Our starting design is a 75-residue minibinder with two helices, and the prediction cannot settle on where it sits against its target, an NAD(FAD)-dependent dehydrogenase from Eubacteriales. Every structure and every effect on binding here is computed, and none is measured.

Here is the target: MMQREITCIGCPMGCNLIVQIENGEVVNVSGNSCKIGIDHAKKECTNPTRIVTTTFPVLNGIYPRVAVKTAEAIPKYKIEECMKALKDVAVTAPISRGDILFRNIVQTGINIVATQSVAKK

And here is the starting binder: SPYAGARFKLSAEGFKDEDLAKNYKETAKEQIKLAKEEGAKVTEEDDKYEVEIDENAPEYIPEIFAALQEQKENN

Predicted complex (target, then binder):
Amino acid sequence: MMQREITCIGCPMGCNLIVQIENGEVVNVSGNSCKIGIDHAKKECTNPTRIVTTTFPVLNGIYPRVAVKTAEAIPKYKIEECMKALKDVAVTAPISRGDILFRNIVQTGINIVATQSVAKK
Amino acid sequence: SPYAGARFKLSAEGFKDEDLAKNYKETAKEQIKLAKEEGAKVTEEDDKYEVEIDENAPEYIPEIFAALQEQKENN
């Protein structure tokens, strides 16, 4: 179970809210004075982030593809856009684990990094 | 979607490099978490996974598994 304290900015009362989260879902909101505070807390707490992994084609590598991931979790609602942006990416060996292969994915400030090394042919 | 309702079999068996096999397993586990959130049905036995993609899942879900399968087939 995860708890977050947030200050409601959705109304002039500025209630301090306690939000309980289980399995990525808001299961309780307390400390609110109005329905606007509940809706605000749910939107803030239900905008989950995820690590995304995929593979890129590799030119001149001992393997034809390299596994990659987002360096940090990105907003879940951006994952589809992320995958579309990465669809046509190709990289050239050698690749070292940890190399940044795509920067600032879908305006998150988060990079795509290699999770494995691929030596040059 | 060309991948709606697709099934994927994921196993690190057959990799010649143990570091590659480990990376593949960890990557597959992360993708399975995403797929389950979008309704995938997963059967697991001894680090082998069979993943059935939900018919209504976003297209990126099966695309991730297709990429993993291609990685394995080419290594």

Each step edits the best design so far and is compared with it. We begin with Asn23Leu + Gln31Phe, and the design ranks lower. Both edits replace a polar amide on the binder's first helix with a hydrophobic side chain. Neither version has a reliable placement, so contacts cannot tell us why, and we keep the starting design.

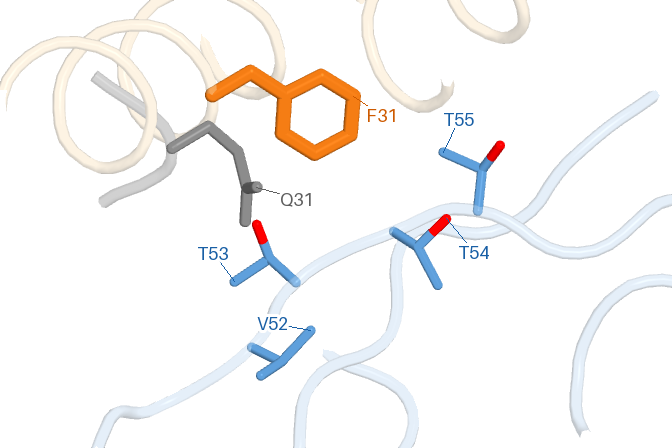
Binder edit Gln31Phe is shown with target Val52, Thr53, Thr54 and Thr55, with the old side chain in gray, the new one in orange and target residues in blue. The close-ups each come from a single predicted structure, whose polar contacts are dashed; the text counts only contacts that most of the models share.

Next comes Leu20Trp + Glu37Leu, and the predicted effect is negative. The first helix gains a large aromatic ring and trades a charge for a greasy side chain. The binder still finds no definite site, and both edits are dropped.

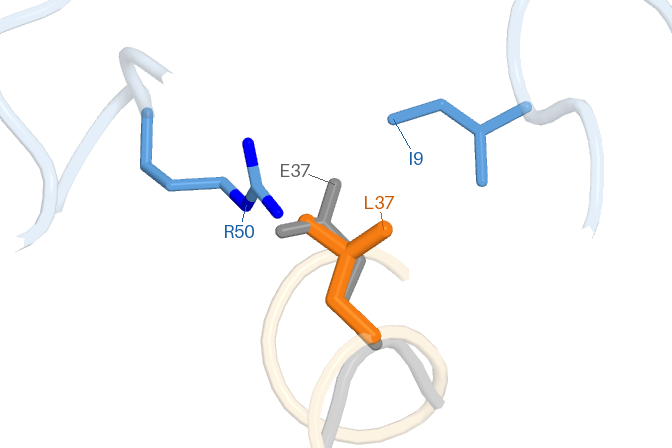
Binder edit Glu37Leu appears with target Ile9 and Arg50, the old binder superimposed on the new pose.

With Glu37Gln + Ala67Asp, the design comes out behind in the prediction. This pair removes a negative charge from the first helix and adds one to the second. The placement remains uncertain, and we cannot say which edit is responsible.

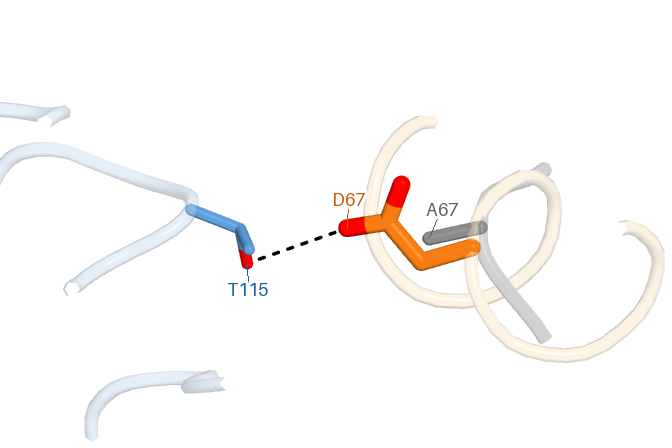
Binder edit Ala67Asp is drawn with target Thr115, the old binder overlaid on the new pose.

Glu37Asp + Glu38Gln scores below the starting design. Of two neighbouring acids on the first helix, one is shortened and the other neutralized. There is no dependable interface to interpret, and we leave the pair behind.

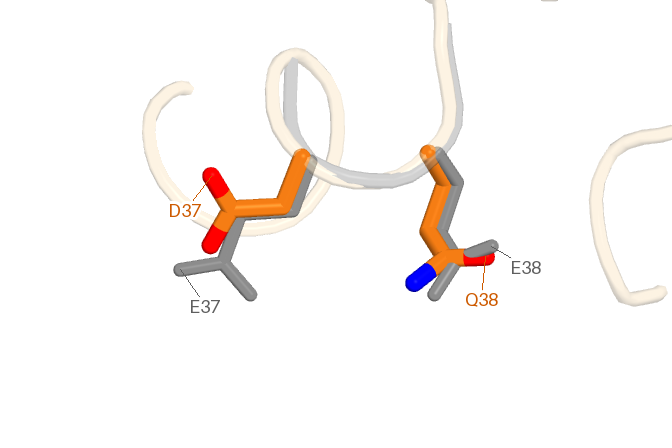
Binder edits Glu37Asp + Glu38Gln are shown with the old binder superimposed on the new pose and no target residue near enough to draw.

Now take Gln71Tyr, which leaves the ranking about where it was. It puts an aromatic ring near the end of the second helix, but in this sequence that is not enough to give the binder a clear place to sit. We keep the glutamine.

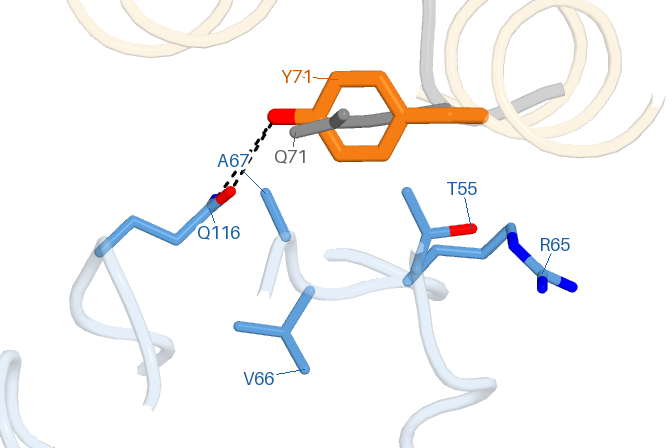
Binder edit Gln71Tyr appears with target Thr55, Arg65, Val66, Ala67 and Gln116.

The step Gln31Asn + Gln71Ile comes out roughly level in the prediction. It shortens an amide on the first helix and puts a branched hydrocarbon on the second. The pose stays unresolved, and neither edit is retained.

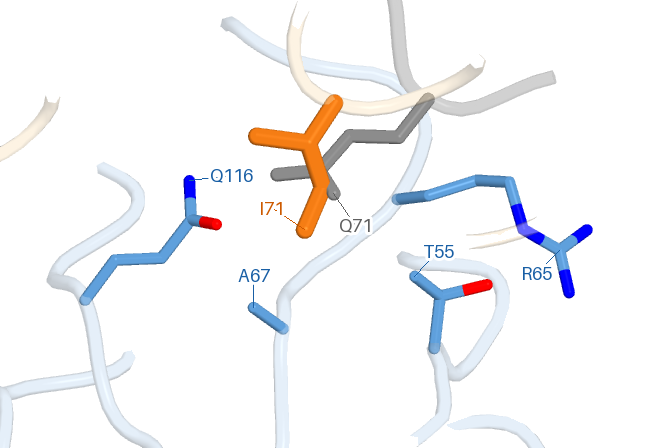
Binder edit Gln71Ile is shown with target Thr55, Arg65, Ala67 and Gln116.

With Tyr60Glu + Gln71Glu, the modelled interaction gets weaker. The second helix loses an aromatic ring and gains two negative charges. Either change could be costly, but without a trustworthy pose the cause stays open, and the starting design stands.

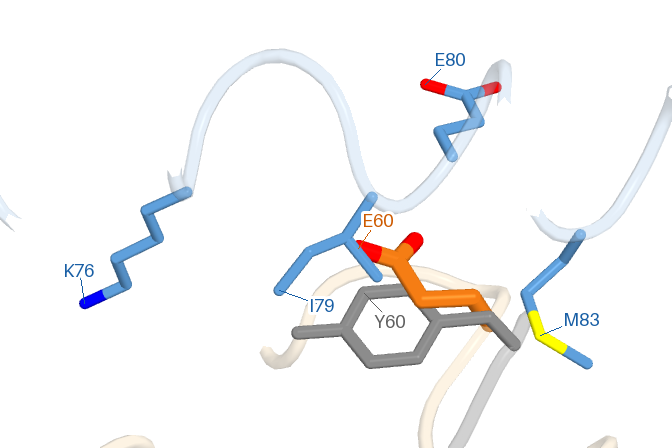
Binder edit Tyr60Glu is drawn with target Lys76, Ile79, Glu80 and Met83.

Next is Glu30Ile + Glu37Asp, and the design ranks far higher. The binder now has a well-defined position. On its first helix, Ile30 rests against target Ile51 and Thr53, while Asp37 forms a salt bridge with target Arg50 and lies against target Lys76.

The chemistry makes sense: isoleucine can cover the nonpolar parts of those target side chains without the cost of burying a charge, and aspartate meets a basic patch. Glu37Asp has already appeared in a pair that scored below the start, which suggests that Ile30 matters, but we never see that edit alone. Both go forward in the best design so far.

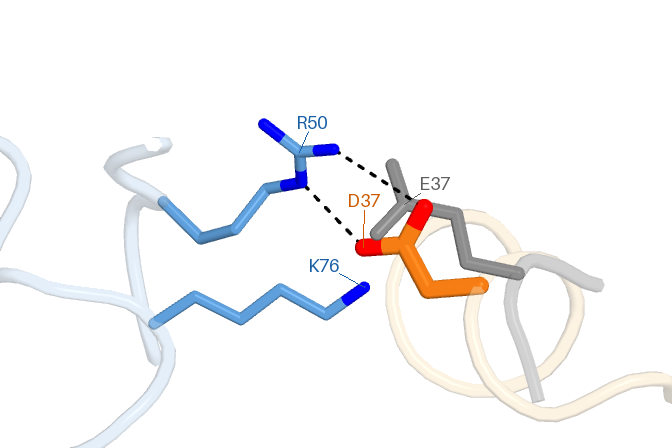
Binder edit Glu37Asp is shown with target Arg50 and Lys76.

From there we make Ile64Met, and the predicted effect is positive. The isoleucine, on the binder's second helix, only grazes target Thr53, Thr54 and Met83, and the methionine makes no consistent contact. Binder Glu70 also loses its packing and salt bridge with target Arg65, so the contacts do not explain the gain. Perhaps a flexible, unbranched side chain lets the helices settle better. Met64 is carried forward.

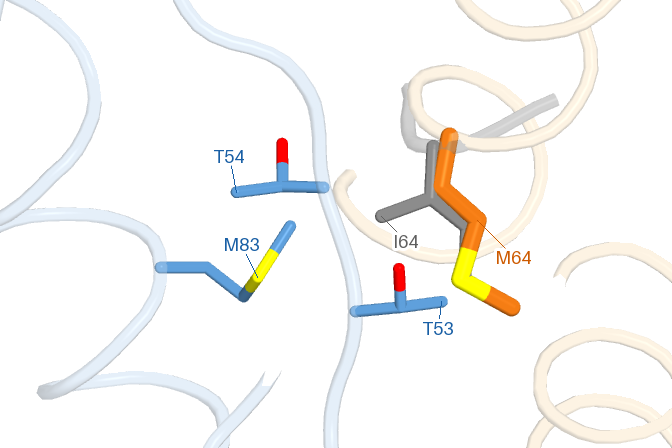
Binder edit Ile64Met appears with target Thr53, Thr54 and Met83.

With Asn23Ala, the modelled interaction gets much weaker. The asparagine, on the first helix, sits against target loop residues Thr115 and Gln116 and hydrogen bonds to both. Alanine's methyl group cannot make those bonds, and the binder no longer holds a definite pose. We can infer that this design leans on that polar anchor, so Asn23 stays.

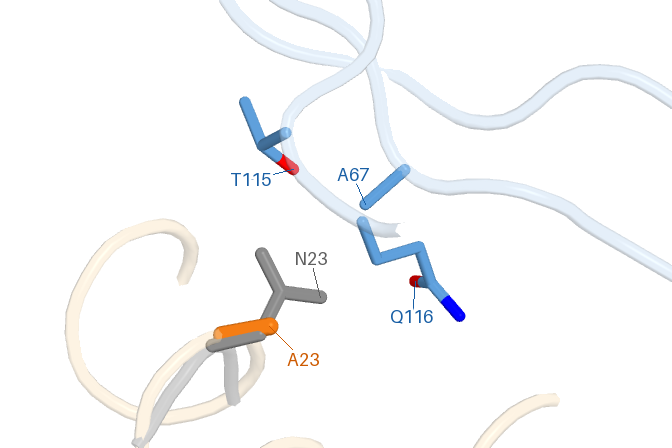
Binder edit Asn23Ala is drawn with target Ala67, Thr115 and Gln116, the variant superimposed on the earlier design's pose.

Asp17Leu + Lys33Gln comes out behind in the prediction. Binder position 17, in a loop, only brushes target Tyr63 with either side chain. On the first helix, Lys33 lies against target Arg50, putting two positive charges close together, whereas glutamine hardly reaches it. You might expect removing that repulsion to help. The lost packing may offset it, or leucine may suit the loop poorly, but the pair cannot separate these ideas. Neither edit is kept.

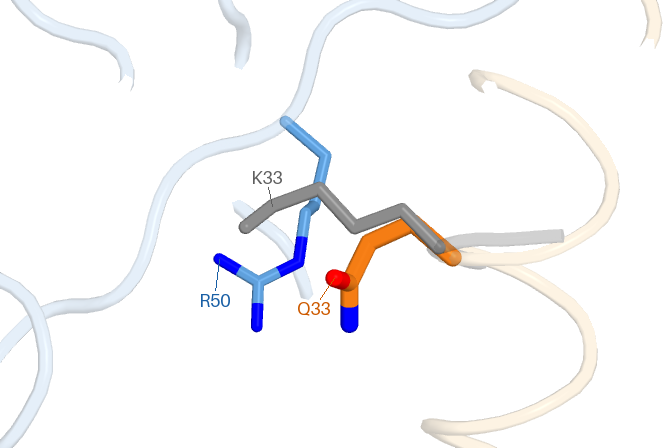
Binder edit Lys33Gln is shown with target Arg50.

Then comes Gln31Phe + Leu34Arg, which scores far below the best design so far. Before the edits, the first helix sets Gln31 against target Thr53 and Leu34 against target Arg50 and Val52. Afterwards, the placement becomes uncertain. Arginine would replace a hydrophobic contact with a positive charge beside target Arg50, and phenylalanine may be too bulky for its spot. Either could contribute, and we discard both.

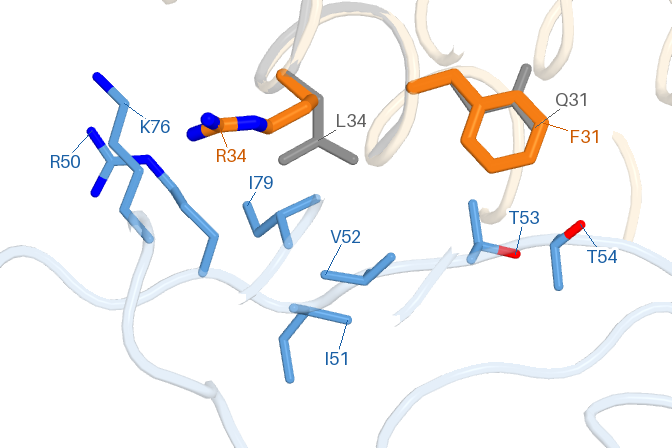
Binder edits Gln31Phe + Leu34Arg appear with target residues including Arg50, Val52, Thr53 and Lys76, the variant overlaid on the earlier design's pose.

For Asp19Glu, the predicted effect is about neutral. The aspartate, early in the first helix, has no lasting contact with the target, and the longer glutamate just skims target Arg97. So glancing an encounter probably adds little, even between opposite charges, and Asp19 remains.

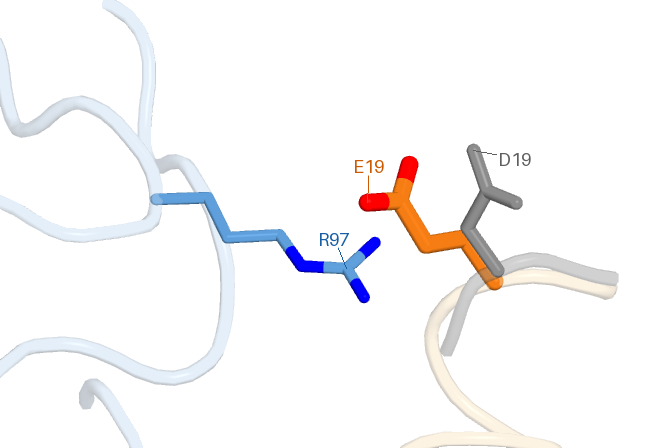
Binder edit Asp19Glu is drawn with target Arg97.

Now consider Ala67Ser + Gln71Tyr, which comes out far ahead in the prediction. Both edits lie on the second helix. The binder's alanine makes only faint contact with target Thr55, while serine adds a hydroxyl that hydrogen bonds to it. Tyrosine keeps the hydrogen bond that glutamine makes to target Gln116, and also spreads across target Thr55, Arg65, Val66, Ala67 and Gln116.

Other contacts shift too. Binder Glu70 regains its packing and salt bridge with target Arg65, binder Asn75 hydrogen bonds to that arginine's backbone, and binder Lys33 no longer crowds target Arg50. A broad ring with a polar tip seems well suited to these target strands. But remember that Gln71Tyr alone made little difference to the starting design, so any benefit probably requires a seated binder, the serine, or both. We carry the two edits forward together.

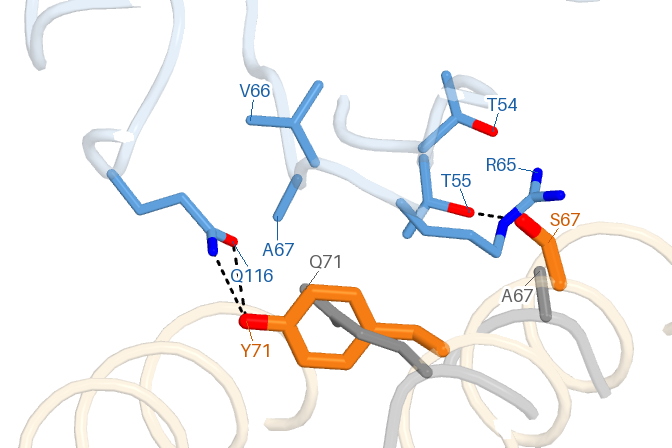
Binder edits Ala67Ser + Gln71Tyr are shown with target Thr54, Thr55, Arg65, Val66, Ala67 and Gln116.

Asp19Glu + Asn23Ala ranks about level with the best design so far. Binder position 23 loses its hydrogen bonds to target Thr115 and Gln116, keeping only packing against Gln116. Binder Glu19, however, now rests on target Gln116 and hydrogen bonds to target Ser117, including its backbone. Elsewhere, binder Lys22 approaches the similarly charged target Arg97, and binder Asn75 leaves target Tyr63.

Why is the alanine tolerated here, when it cost so much earlier? Glutamate may supply a substitute anchor, or Ser67 and Tyr71 may make the binder less dependent on Asn23. With no gain to show, the pair is set aside.

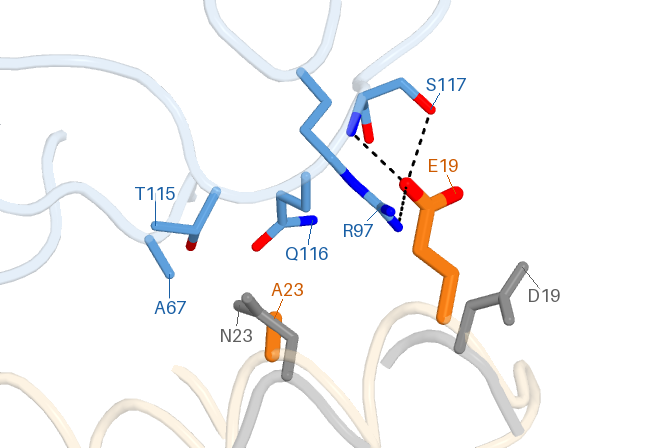
Binder edits Asp19Glu + Asn23Ala appear with target Ala67, Arg97, Thr115, Gln116 and Ser117.

With Gln31Asn + Asp37Glu, the modelled interaction gets far weaker. Binder position 31 trades packing against target Thr53 for a hydrogen bond to it. Binder Glu37 keeps the salt bridge to target Arg50 and adds one to target Lys76, which also pairs with binder Glu38. Meanwhile, binder Leu34 loses its packing against target Val52, as does binder Asn23 against target Gln116. A plausible reading is that the new polar links cannot repay a looser fit along the first helix, though we cannot pin that on either edit. Both are dropped.

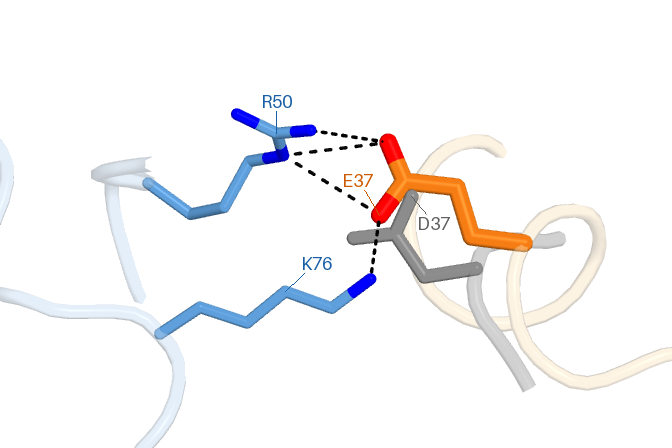
Binder edit Asp37Glu is drawn with target Arg50 and Lys76.

The best design overall is therefore Glu30Ile + Glu37Asp + Ile64Met + Ala67Ser + Gln71Tyr. It ranks far higher than the start, and its interface is predicted with confidence.

Here is its sequence: SPYAGARFKLSAEGFKDEDLAKNYKETAKIQIKLAKDEGAKVTEEDDKYEVEIDENAPEYIPEMFASLQEYKENN

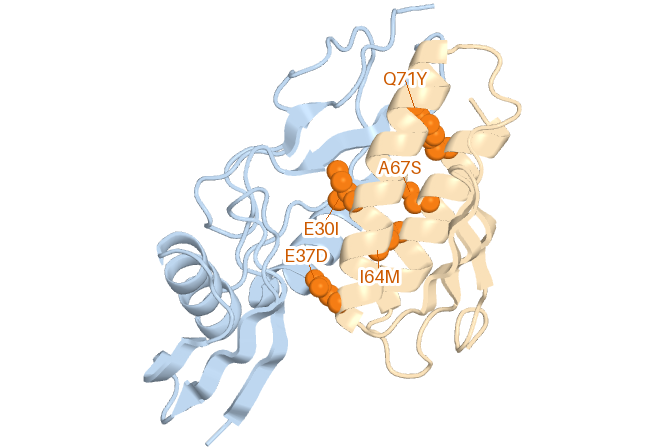
The whole final complex is shown with the target in pale blue, the binder in pale orange and the side chains that differ from the start as orange spheres.

So what does this target want from a binder? Along the first helix, the predictions favor close packing with a polar anchor at each end. In the middle, hydrophobic Ile30 and Leu34, together with Thr27 and Gln31, cover the target from Arg50 to Thr53. At one end, a short acid, Asp37, pairs with target Arg50. At the other, Asn23 hydrogen bonds to target Thr115 and Gln116, while nearby Asp17 and Leu20 meet target Tyr63.

Along the second helix, they favor a small hydroxyl at position 67 for target Thr55, combined with tyrosine at 71 across the target's strands. Methionine is preferred to isoleucine at 64, although it has no steady partner on the target. Binder Tyr60 lies against the target helix at Ile79, Glu80 and Met83, and binder Glu70 and Asn75 engage target Arg65.

The predictions argue against removing the hydrogen bonds at binder position 23 without support elsewhere, against a bulky ring at 31 combined with a positive charge at 34, and against shortening 31 while lengthening 37. Above all, they favor preserving the packed fit, because added salt bridges do not guarantee a stronger modelled interaction.